Side-chain edits in a minibinder against a bacterial DinB-like domain-containing protein

Target, a bacterial DinB-like domain-containing protein: MDLKEFFLKQKEAIRGRTRQVTQLIRTEHMNWRPEKDALSVGEMLRHLWHSEEGVRRVALKGDFSYYEKRIPLGLRAVFGTPGPLEEELNQLERVHSETLAAVANFPPELWDEVRVREELGFRRKVAVILLGINEHEIHHRAQLMTYLRILGTPVPEAVARR

Starting binder, 80 residues: MKVTKEDFEKFFEKYKGKYYEEVDLFEGMFAYFVFLKFDDYDDDDIDDFLDEFYEKFGPHVDADLDGDDENNFFLSIFLI

A model of the two together, with the target as the first chain:
Amino acid sequence: MDLKEFFLKQKEAIRGRTRQVTQLIRTEHMNWRPEKDALSVGEMLRHLWHSEEGVRRVALKGDFSYYEKRIPLGLRAVFGTPGPLEEELNQLERVHSETLAAVANFPPELWDEVRVREELGFRRKVAVILLGINEHEIHHRAQLMTYLRILGTPVPEAVARR
Amino acid sequence: MKVTKEDFEKFFEKYKGKYYEEVDLFEGMFAYFVFLKFDDYDDDDIDDFLDEFYEKFGPHVDADLDGDDENNFFLSIFLI
Repeated sequence: MDLKEFFLKQKEAIRGRTRQVTQLIRTEHMNWRPEKDALSVGEMLRHLWHSEEGVRRVALKGDFSYYEKRIPLGLRAVFGTPGPLEEELNQLERVHSETLAAVANFPPELWDEVRVREELGFRRKVAVILLGINEHEIHHRAQLMTYLRILGTPVPEAVARR
Repeated sequence: MKVTKEDFEKFFEKYKGKYYEEVDLFEGMFAYFVFLKFDDYDDDDIDDFLDEFYEKFGPHVDADLDGDDENNFFLSIFLI
């Protein structure tokens, strides 16, 4: 399987299970956080789609302005206060669809291009940056499952496993 | 002990033809990703394969398996 086909199929598979997790989220969960320095449920949803948008711009366009203008490129990107649950979920779907379309149309020969911003200590191939979108979602999907279990919301074995 | 890309390549090649017919390995930013195409399988086959994988690498990895409706599996391997 070539890398572009792999990325697109992987992204759909990962998002499928993410949806199973996010459908368990209720509005009263949105402001909950395990501790004051952690992202809340709502902030984590918002972080997922904002981060995907920013990382996609770096990968496909070499555009770092998303990070330069919002918060210093960061370990803890702050993307503002979450809106209602339904709106954050709609943005997750919008950005997911936009990334799939943009990557599907991206020239395969450009996947070996390197994006550089030395002021930020950033030097990575487009391929690695794009795969990072999927890594990031897997990571936060696991955190959301842990949050839901702490909140007493059952996570079905089929969703949590694998 | 450090687990390497080569260690994963050897492992996945060893089980090719036993559990899956196709395997590709990709290196991500923080993880290794493995594409696995199972030709004809049931849940016991997947569990048996994952048992072998975790028996070999369990102390060194945190992994997660996603799949689709076309018998495509996407194993994500994070080193710990």

The site lay mainly on helices of the target. An N-terminal stretch supplied L3, F6, K9, Q10, A13, I14 and R17, and a later one supplied V128, L131, N134, E135, I138 and R141. Target M1 and D2, the strand residue R124 and the C-terminal R161 and R162 completed it. The starting binder met this surface with aromatic and acidic side chains, mostly on its strands, and with a loop whose backbone hydrogen-bonded to target E135.

All structures and binding effects described here were computed, and none has been tested by experiment. Each variant was built on the baseline, the best design up to that point, and compared with it. Edited positions always belong to the binder.

1. G28→A raised predicted affinity. This loop glycine had only grazed target V128, L131 and E135, whereas alanine packed against L131 and E135. Binder M29 also gained contact with target R124, and binder F33 with target I138. The added methyl group probably filled a small gap, and it may have steadied the loop, since alanine allows fewer backbone conformations than glycine. The variant became the baseline.

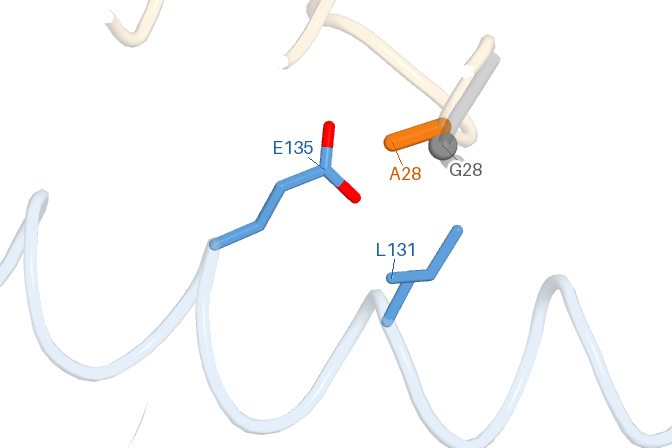
G28→A beside target L131 and E135, with the old side chain in gray, the new one in orange and target residues in blue. Only one of the repeated predictions is pictured each time, with dashes for its possible hydrogen bonds; the description keeps to bonds found in a majority of the models.

2. With F33→L, predicted affinity fell. The phenylalanine, on the second strand, had bridged the two helical stretches by touching target F6, Q10, L131, E135 and I138. Leucine kept F6, L131 and E135 but lost Q10 and I138. Hydrophobic character alone was apparently insufficient where a broad ring could cover more surface. The edit was not kept.

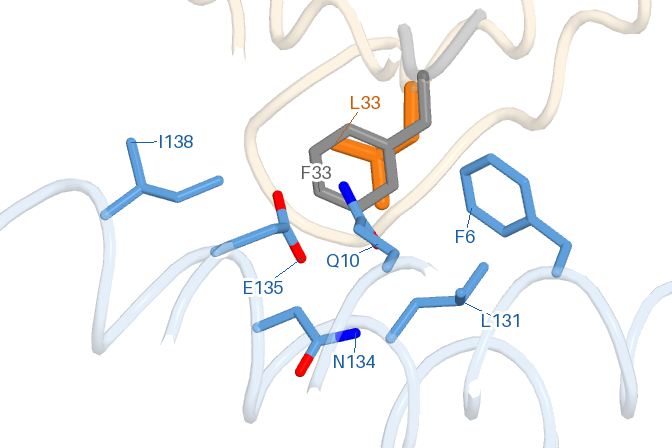
F33→L among target F6, Q10, L131, N134, E135 and I138.

3. F78→D left predicted affinity about the same. On the fourth strand, phenylalanine had rested on target E135 and I138, while aspartate made no lasting contact. Other contacts rearranged: binder D64 reached I138 and binder L65 formed a backbone hydrogen bond with target R162, but binder D62 lost its salt bridge to target R161. The ring seemed dispensable, or its loss was offset. The baseline retained F78.

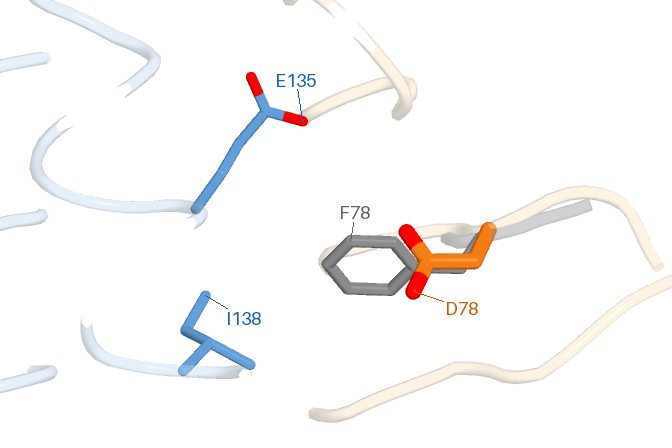
F78→D next to target E135 and I138.

4. A28→V, F35→I and D62→E together lowered predicted affinity sharply. In the loop, valine touched target L131 but no longer E135, and binder M29 and A31 lost their backbone hydrogen bonds to E135. Isoleucine on the second strand preserved packing on target M1 and F6, while glutamate on the third dropped the salt bridge to target R161. Distortion of the loop by the branched valine was a plausible cause, though no edit was isolated. None was kept.

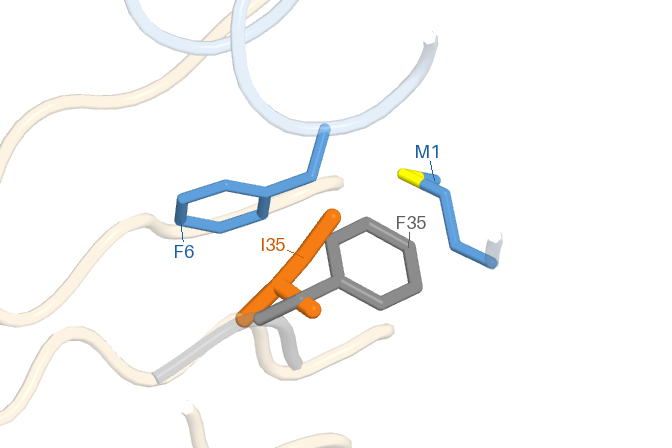
F35→I against target M1 and F6.

5. The combination of M29→G, D66→N and E70→R produced a large fall in predicted affinity and was discarded. No reliable bound arrangement emerged, so only the former contacts could be read. Loop residue M29 had packed on target R124 and V128, D66 on the third strand had paired with target R17 and R141, and loop residue E70 with target K9. Removing a side chain, neutralizing one acid and reversing the charge of another could each have contributed.

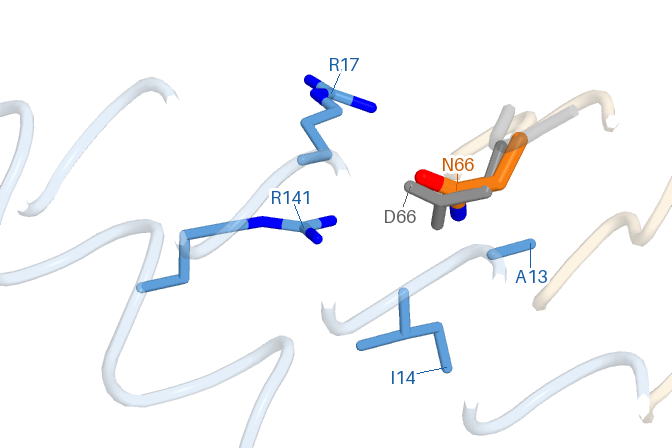
D66→N with target A13, I14, R17 and R141.

6. Predicted affinity fell steeply with D66→S. Aspartate had lain against target A13 and I14 while forming salt bridges with R17 and R141. Serine retained only A13, and binder D47 and D62 also lost their pairings with the target's C-terminal arginines. A short, neutral hydroxyl side chain apparently could not replace a carboxylate beside these positive charges. D66 stayed in the baseline.

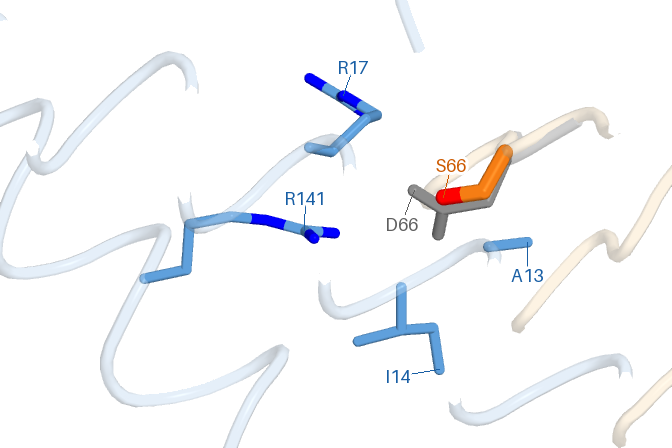
D66→S near target A13, I14, R17 and R141.

7. A28→R caused a large fall in predicted affinity. Arginine kept the packing on target L131 and added a salt bridge to E135 and a hydrogen bond to the backbone of V128. Its neighbor, binder M29, however, lost its packing on target R124 and V128 and its backbone hydrogen bond to E135. The long side chain probably displaced the loop, at a cost greater than its own contacts repaid. Alanine was retained.

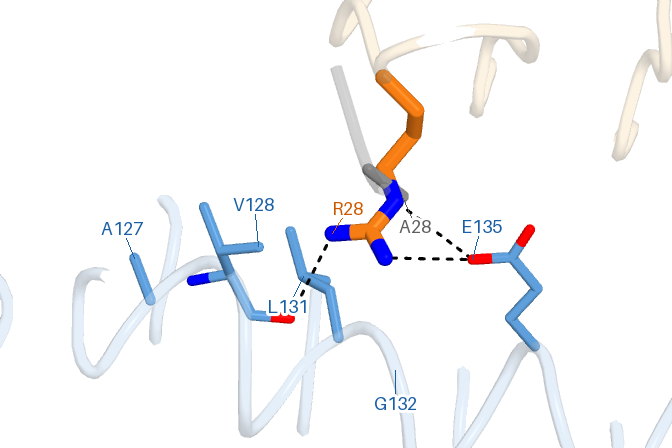
A28→R among target A127, V128, L131, G132 and E135.

8. After M29→L, predicted affinity was essentially unchanged. Leucine preserved the loop's contact with target V128 and the backbone hydrogen bond to E135, giving up only the packing on R124. This suggested that methionine's touch on that arginine contributed little. The edit was not carried forward.

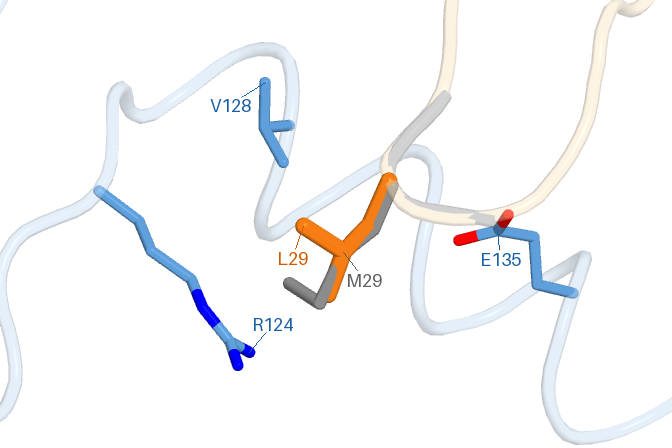
M29→L beside target R124, V128 and E135.

9. D66→Y reduced predicted affinity by a wide margin. Tyrosine packed on target A13 and R17, but the contact with I14 and the salt bridges to R17 and R141 disappeared. Binder D47, L50 and D62 also lost their hold on the target's C-terminus. A large neutral residue thus fared poorly, as a small one had, which pointed to the missing charge as the likely shared cause. The variant was set aside.

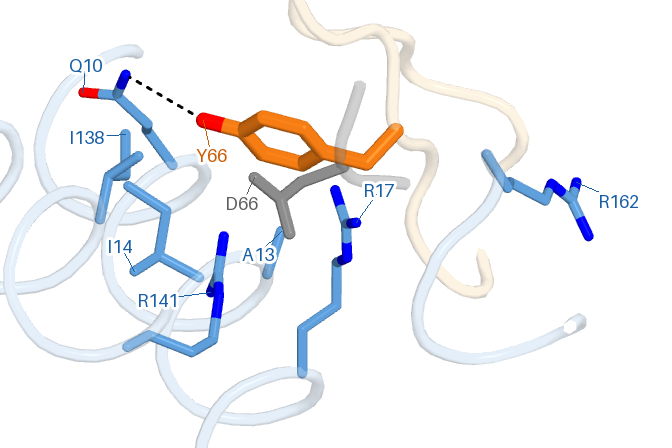
D66→Y with target A13, I14, R17, R141 and nearby residues.

10. G67→M had no clear effect on predicted affinity. The glycine, on the third strand, had scarcely reached target A13, and methionine packed on target R162 instead. Meanwhile, binder D47 and D62 lost their salt bridges to R162 and R161, and binder D64 its packing on R161. The edit appeared to trade one set of C-terminal contacts for another, and it was not adopted.

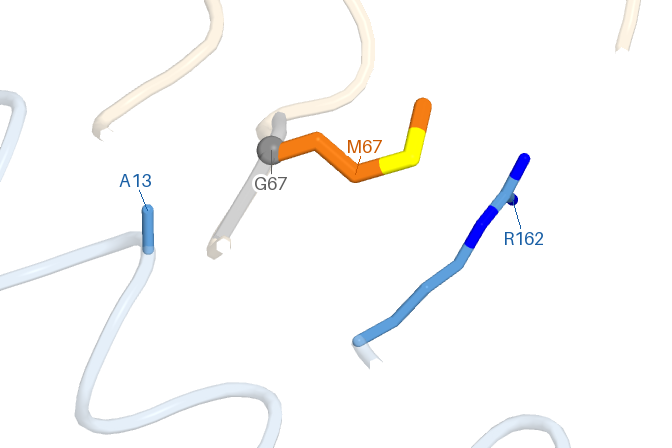
G67→M with target A13 and R162.

11. When F26→W, M29→S and E70→L were combined, predicted affinity fell greatly, and the binder could not be placed with confidence. F26 on the first strand had packed on target L3 and F6, where tryptophan would need more room. Serine offered less surface than M29 had presented to target R124 and V128, and leucine could not pair with target K9 as E70 had. These possibilities could not be separated, and the baseline stood.

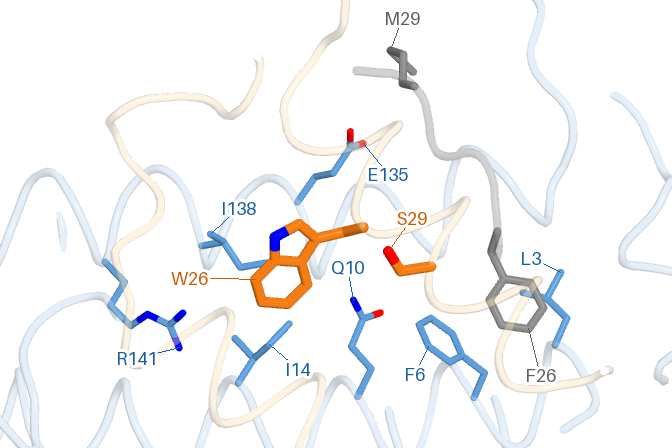
M29→S and F26→W laid onto the baseline's pose, with target residues including L3, F6 and E135.

12. F26→Y, F35→H and E70→D gave roughly the baseline's predicted affinity. Tyrosine kept the packing on target L3 and F6 and added a hydrogen bond to the backbone of M1. Histidine still lay against target M1 and F6, while the shorter acid at position 70 lost the salt bridge to K9. The N-terminal patch seemed to accept more polar rings, although gains and losses may have canceled. The edits were not retained.

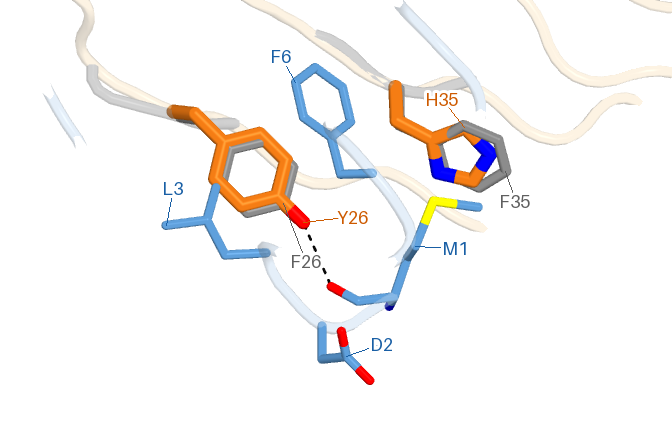
F26→Y and F35→H at target M1, D2, L3 and F6.

13. Predicted affinity fell with D24→E, M29→F and D62→I. On the first strand, the longer glutamate lost the hydrogen bond that D24 had made to the backbone of target M1. Isoleucine could not maintain the salt bridge to target R161, while phenylalanine reproduced methionine's contacts with R124, V128 and E135. The lost polar contacts offered one explanation, but the D62 bridge had disappeared in other variants without a penalty. The baseline was unchanged.

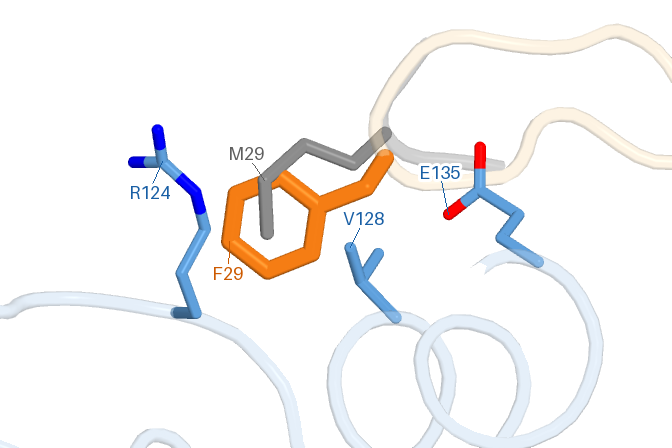
M29→F against target R124, V128 and E135.

14. With E22→Q, M29→E and F74→Y, predicted affinity rose. Glutamate at 29 kept the packing on target R124 and V128 and the backbone hydrogen bond to E135, and it added a salt bridge to R124. Tyrosine on the fourth strand covered target F6, K9, Q10 and A13, as phenylalanine had. Position 22, on the first strand, went from no stable contact to brushing target M1, and binder D47 replaced D62 as the partner of target R161. The R124 pairing was an attractive explanation but was not tested alone. All three edits entered the baseline.

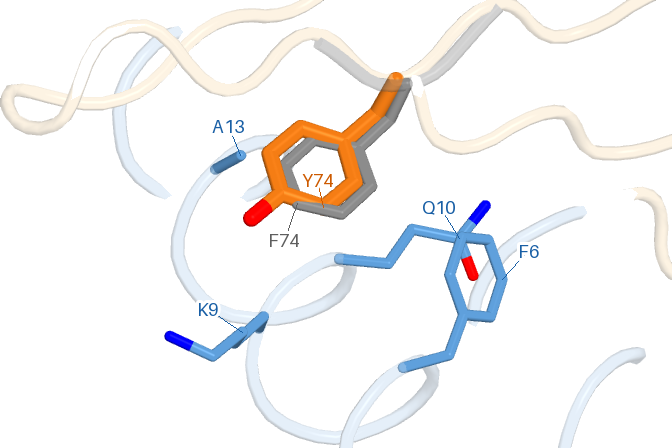
F74→Y over target F6, K9, Q10 and A13.

15. F26→H, E29→D and F33→S brought a steep fall in predicted affinity. Histidine still packed on target L3 and F6. Aspartate kept the R124 salt bridge but lost the backbone hydrogen bond to E135. Serine touched target F6 and hydrogen-bonded to Q10, leaving behind the ring's contacts with L131, N134, E135 and I138. That loss agreed with the result for F33→L, although the other edits may have shared the cost. None was carried forward.

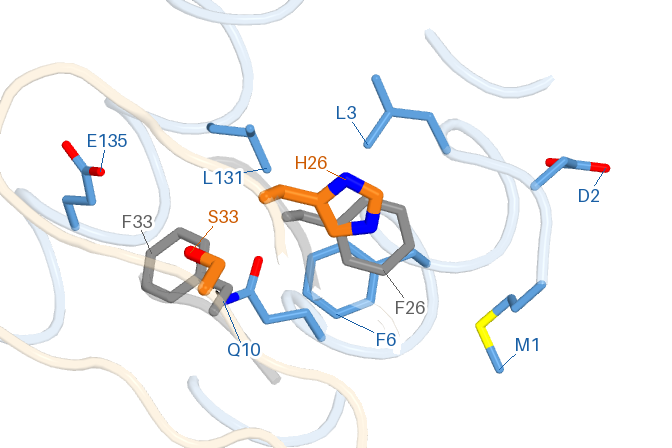
F33→S and F26→H with target residues including L3, F6, Q10, L131 and E135.

16. D24→S, F30→Y and V34→A left predicted affinity about level. Serine preserved the hydrogen bond to the backbone of target M1, though not the packing against it. Tyrosine in the loop kept both the backbone hydrogen bond and the packing with target E135. On the second strand, alanine only skimmed target F6, as valine had. The largely conserved contacts probably explained the tolerance, and the baseline remained in place.

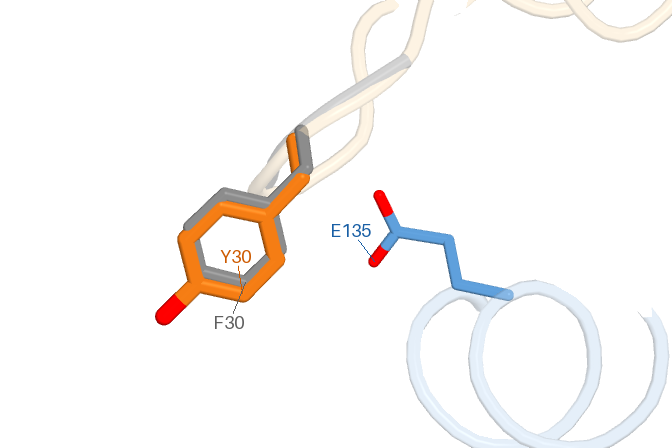
F30→Y next to target E135.

17. For A28→K, D64→G and D66→E, predicted affinity fell markedly and the binder shifted on the target. Lysine left target L131 and E135 to pack on L3 and A127 and pair with D112, while binder E29 lost its salt bridge to R124. On the third strand, glycine gave up the salt bridges from D64 to target R17 and R141, although E66 maintained its own. Bulk at 28 and the missing acid at 64 were both credible causes. The variant was dropped.

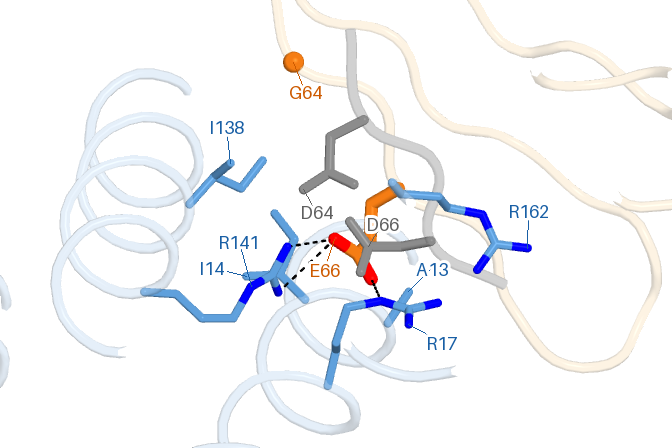
D66→E and D64→G near target A13, I14, R17, I138, R141 and R162.

18. E27→Y, E29→R and S76→R led to a large fall in predicted affinity, with no dependable model of the complex. E27 on the first strand had only lightly touched target L131, and S76 on the fourth had done the same at Q10 and I138. Both replacements added bulk, and arginine at 29 put a positive charge where glutamate had paired with target R124. Crowding or repulsion could have been responsible. The edits were not kept.

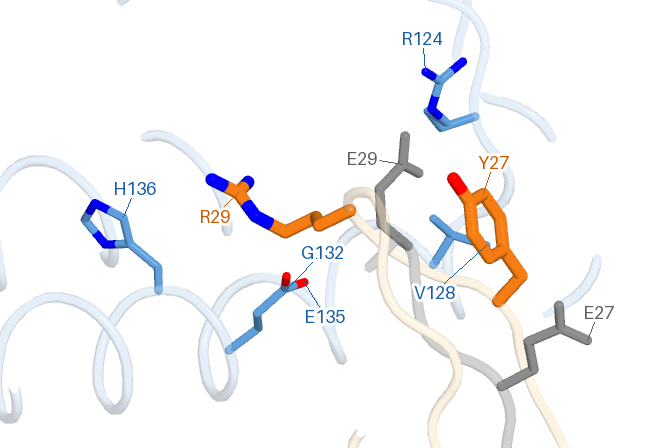
E29→R and E27→Y with target R124, V128, G132, E135 and H136.

The best design overall was variant 14, carrying E22→Q, G28→A, M29→E and F74→Y. Its predicted affinity was far above that of the starting binder, and its interface was modeled with confidence.

Final binder: MKVTKEDFEKFFEKYKGKYYEQVDLFEAEFAYFVFLKFDDYDDDDIDDFLDEFYEKFGPHVDADLDGDDENNFYLSIFLI

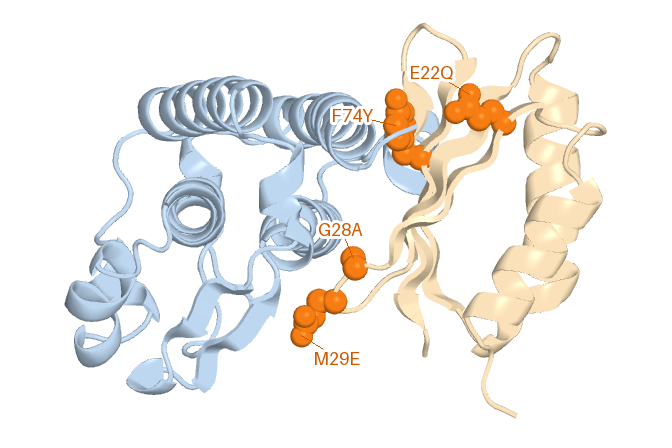
The whole final complex, with the target in pale blue, the binder in pale orange and side chains that differ from the start as orange spheres.

The predictions favored a binder that combined aromatic packing, a closely fitted loop and acids facing the target's arginines. Single edits gave the firmest support to three binder positions: alanine at 28 against target L131 and E135, phenylalanine at 33 between the helical stretches, and aspartate at 66 beside target R17 and R141.

Evidence from combined edits was less direct. It favored keeping D64 near the same arginines, glutamate at 29 facing target R124, and the backbone hydrogen bonds from binder residues 29 to 31 to target E135. Phenylalanine or tyrosine suited positions 26 and 74 around target F6, and phenylalanine or histidine suited position 35. Binder F78, the E70 salt bridge and individual contacts with target R161 and R162 appeared more negotiable.

The predictions argued against side chains larger than alanine at 28, smaller replacements for the ring at 33 and neutral residues at 66. Glycine, serine and arginine at 29 also warranted caution, although each was tried only alongside other edits. New contacts were not enough when they came at the expense of the loop's fit around target E135.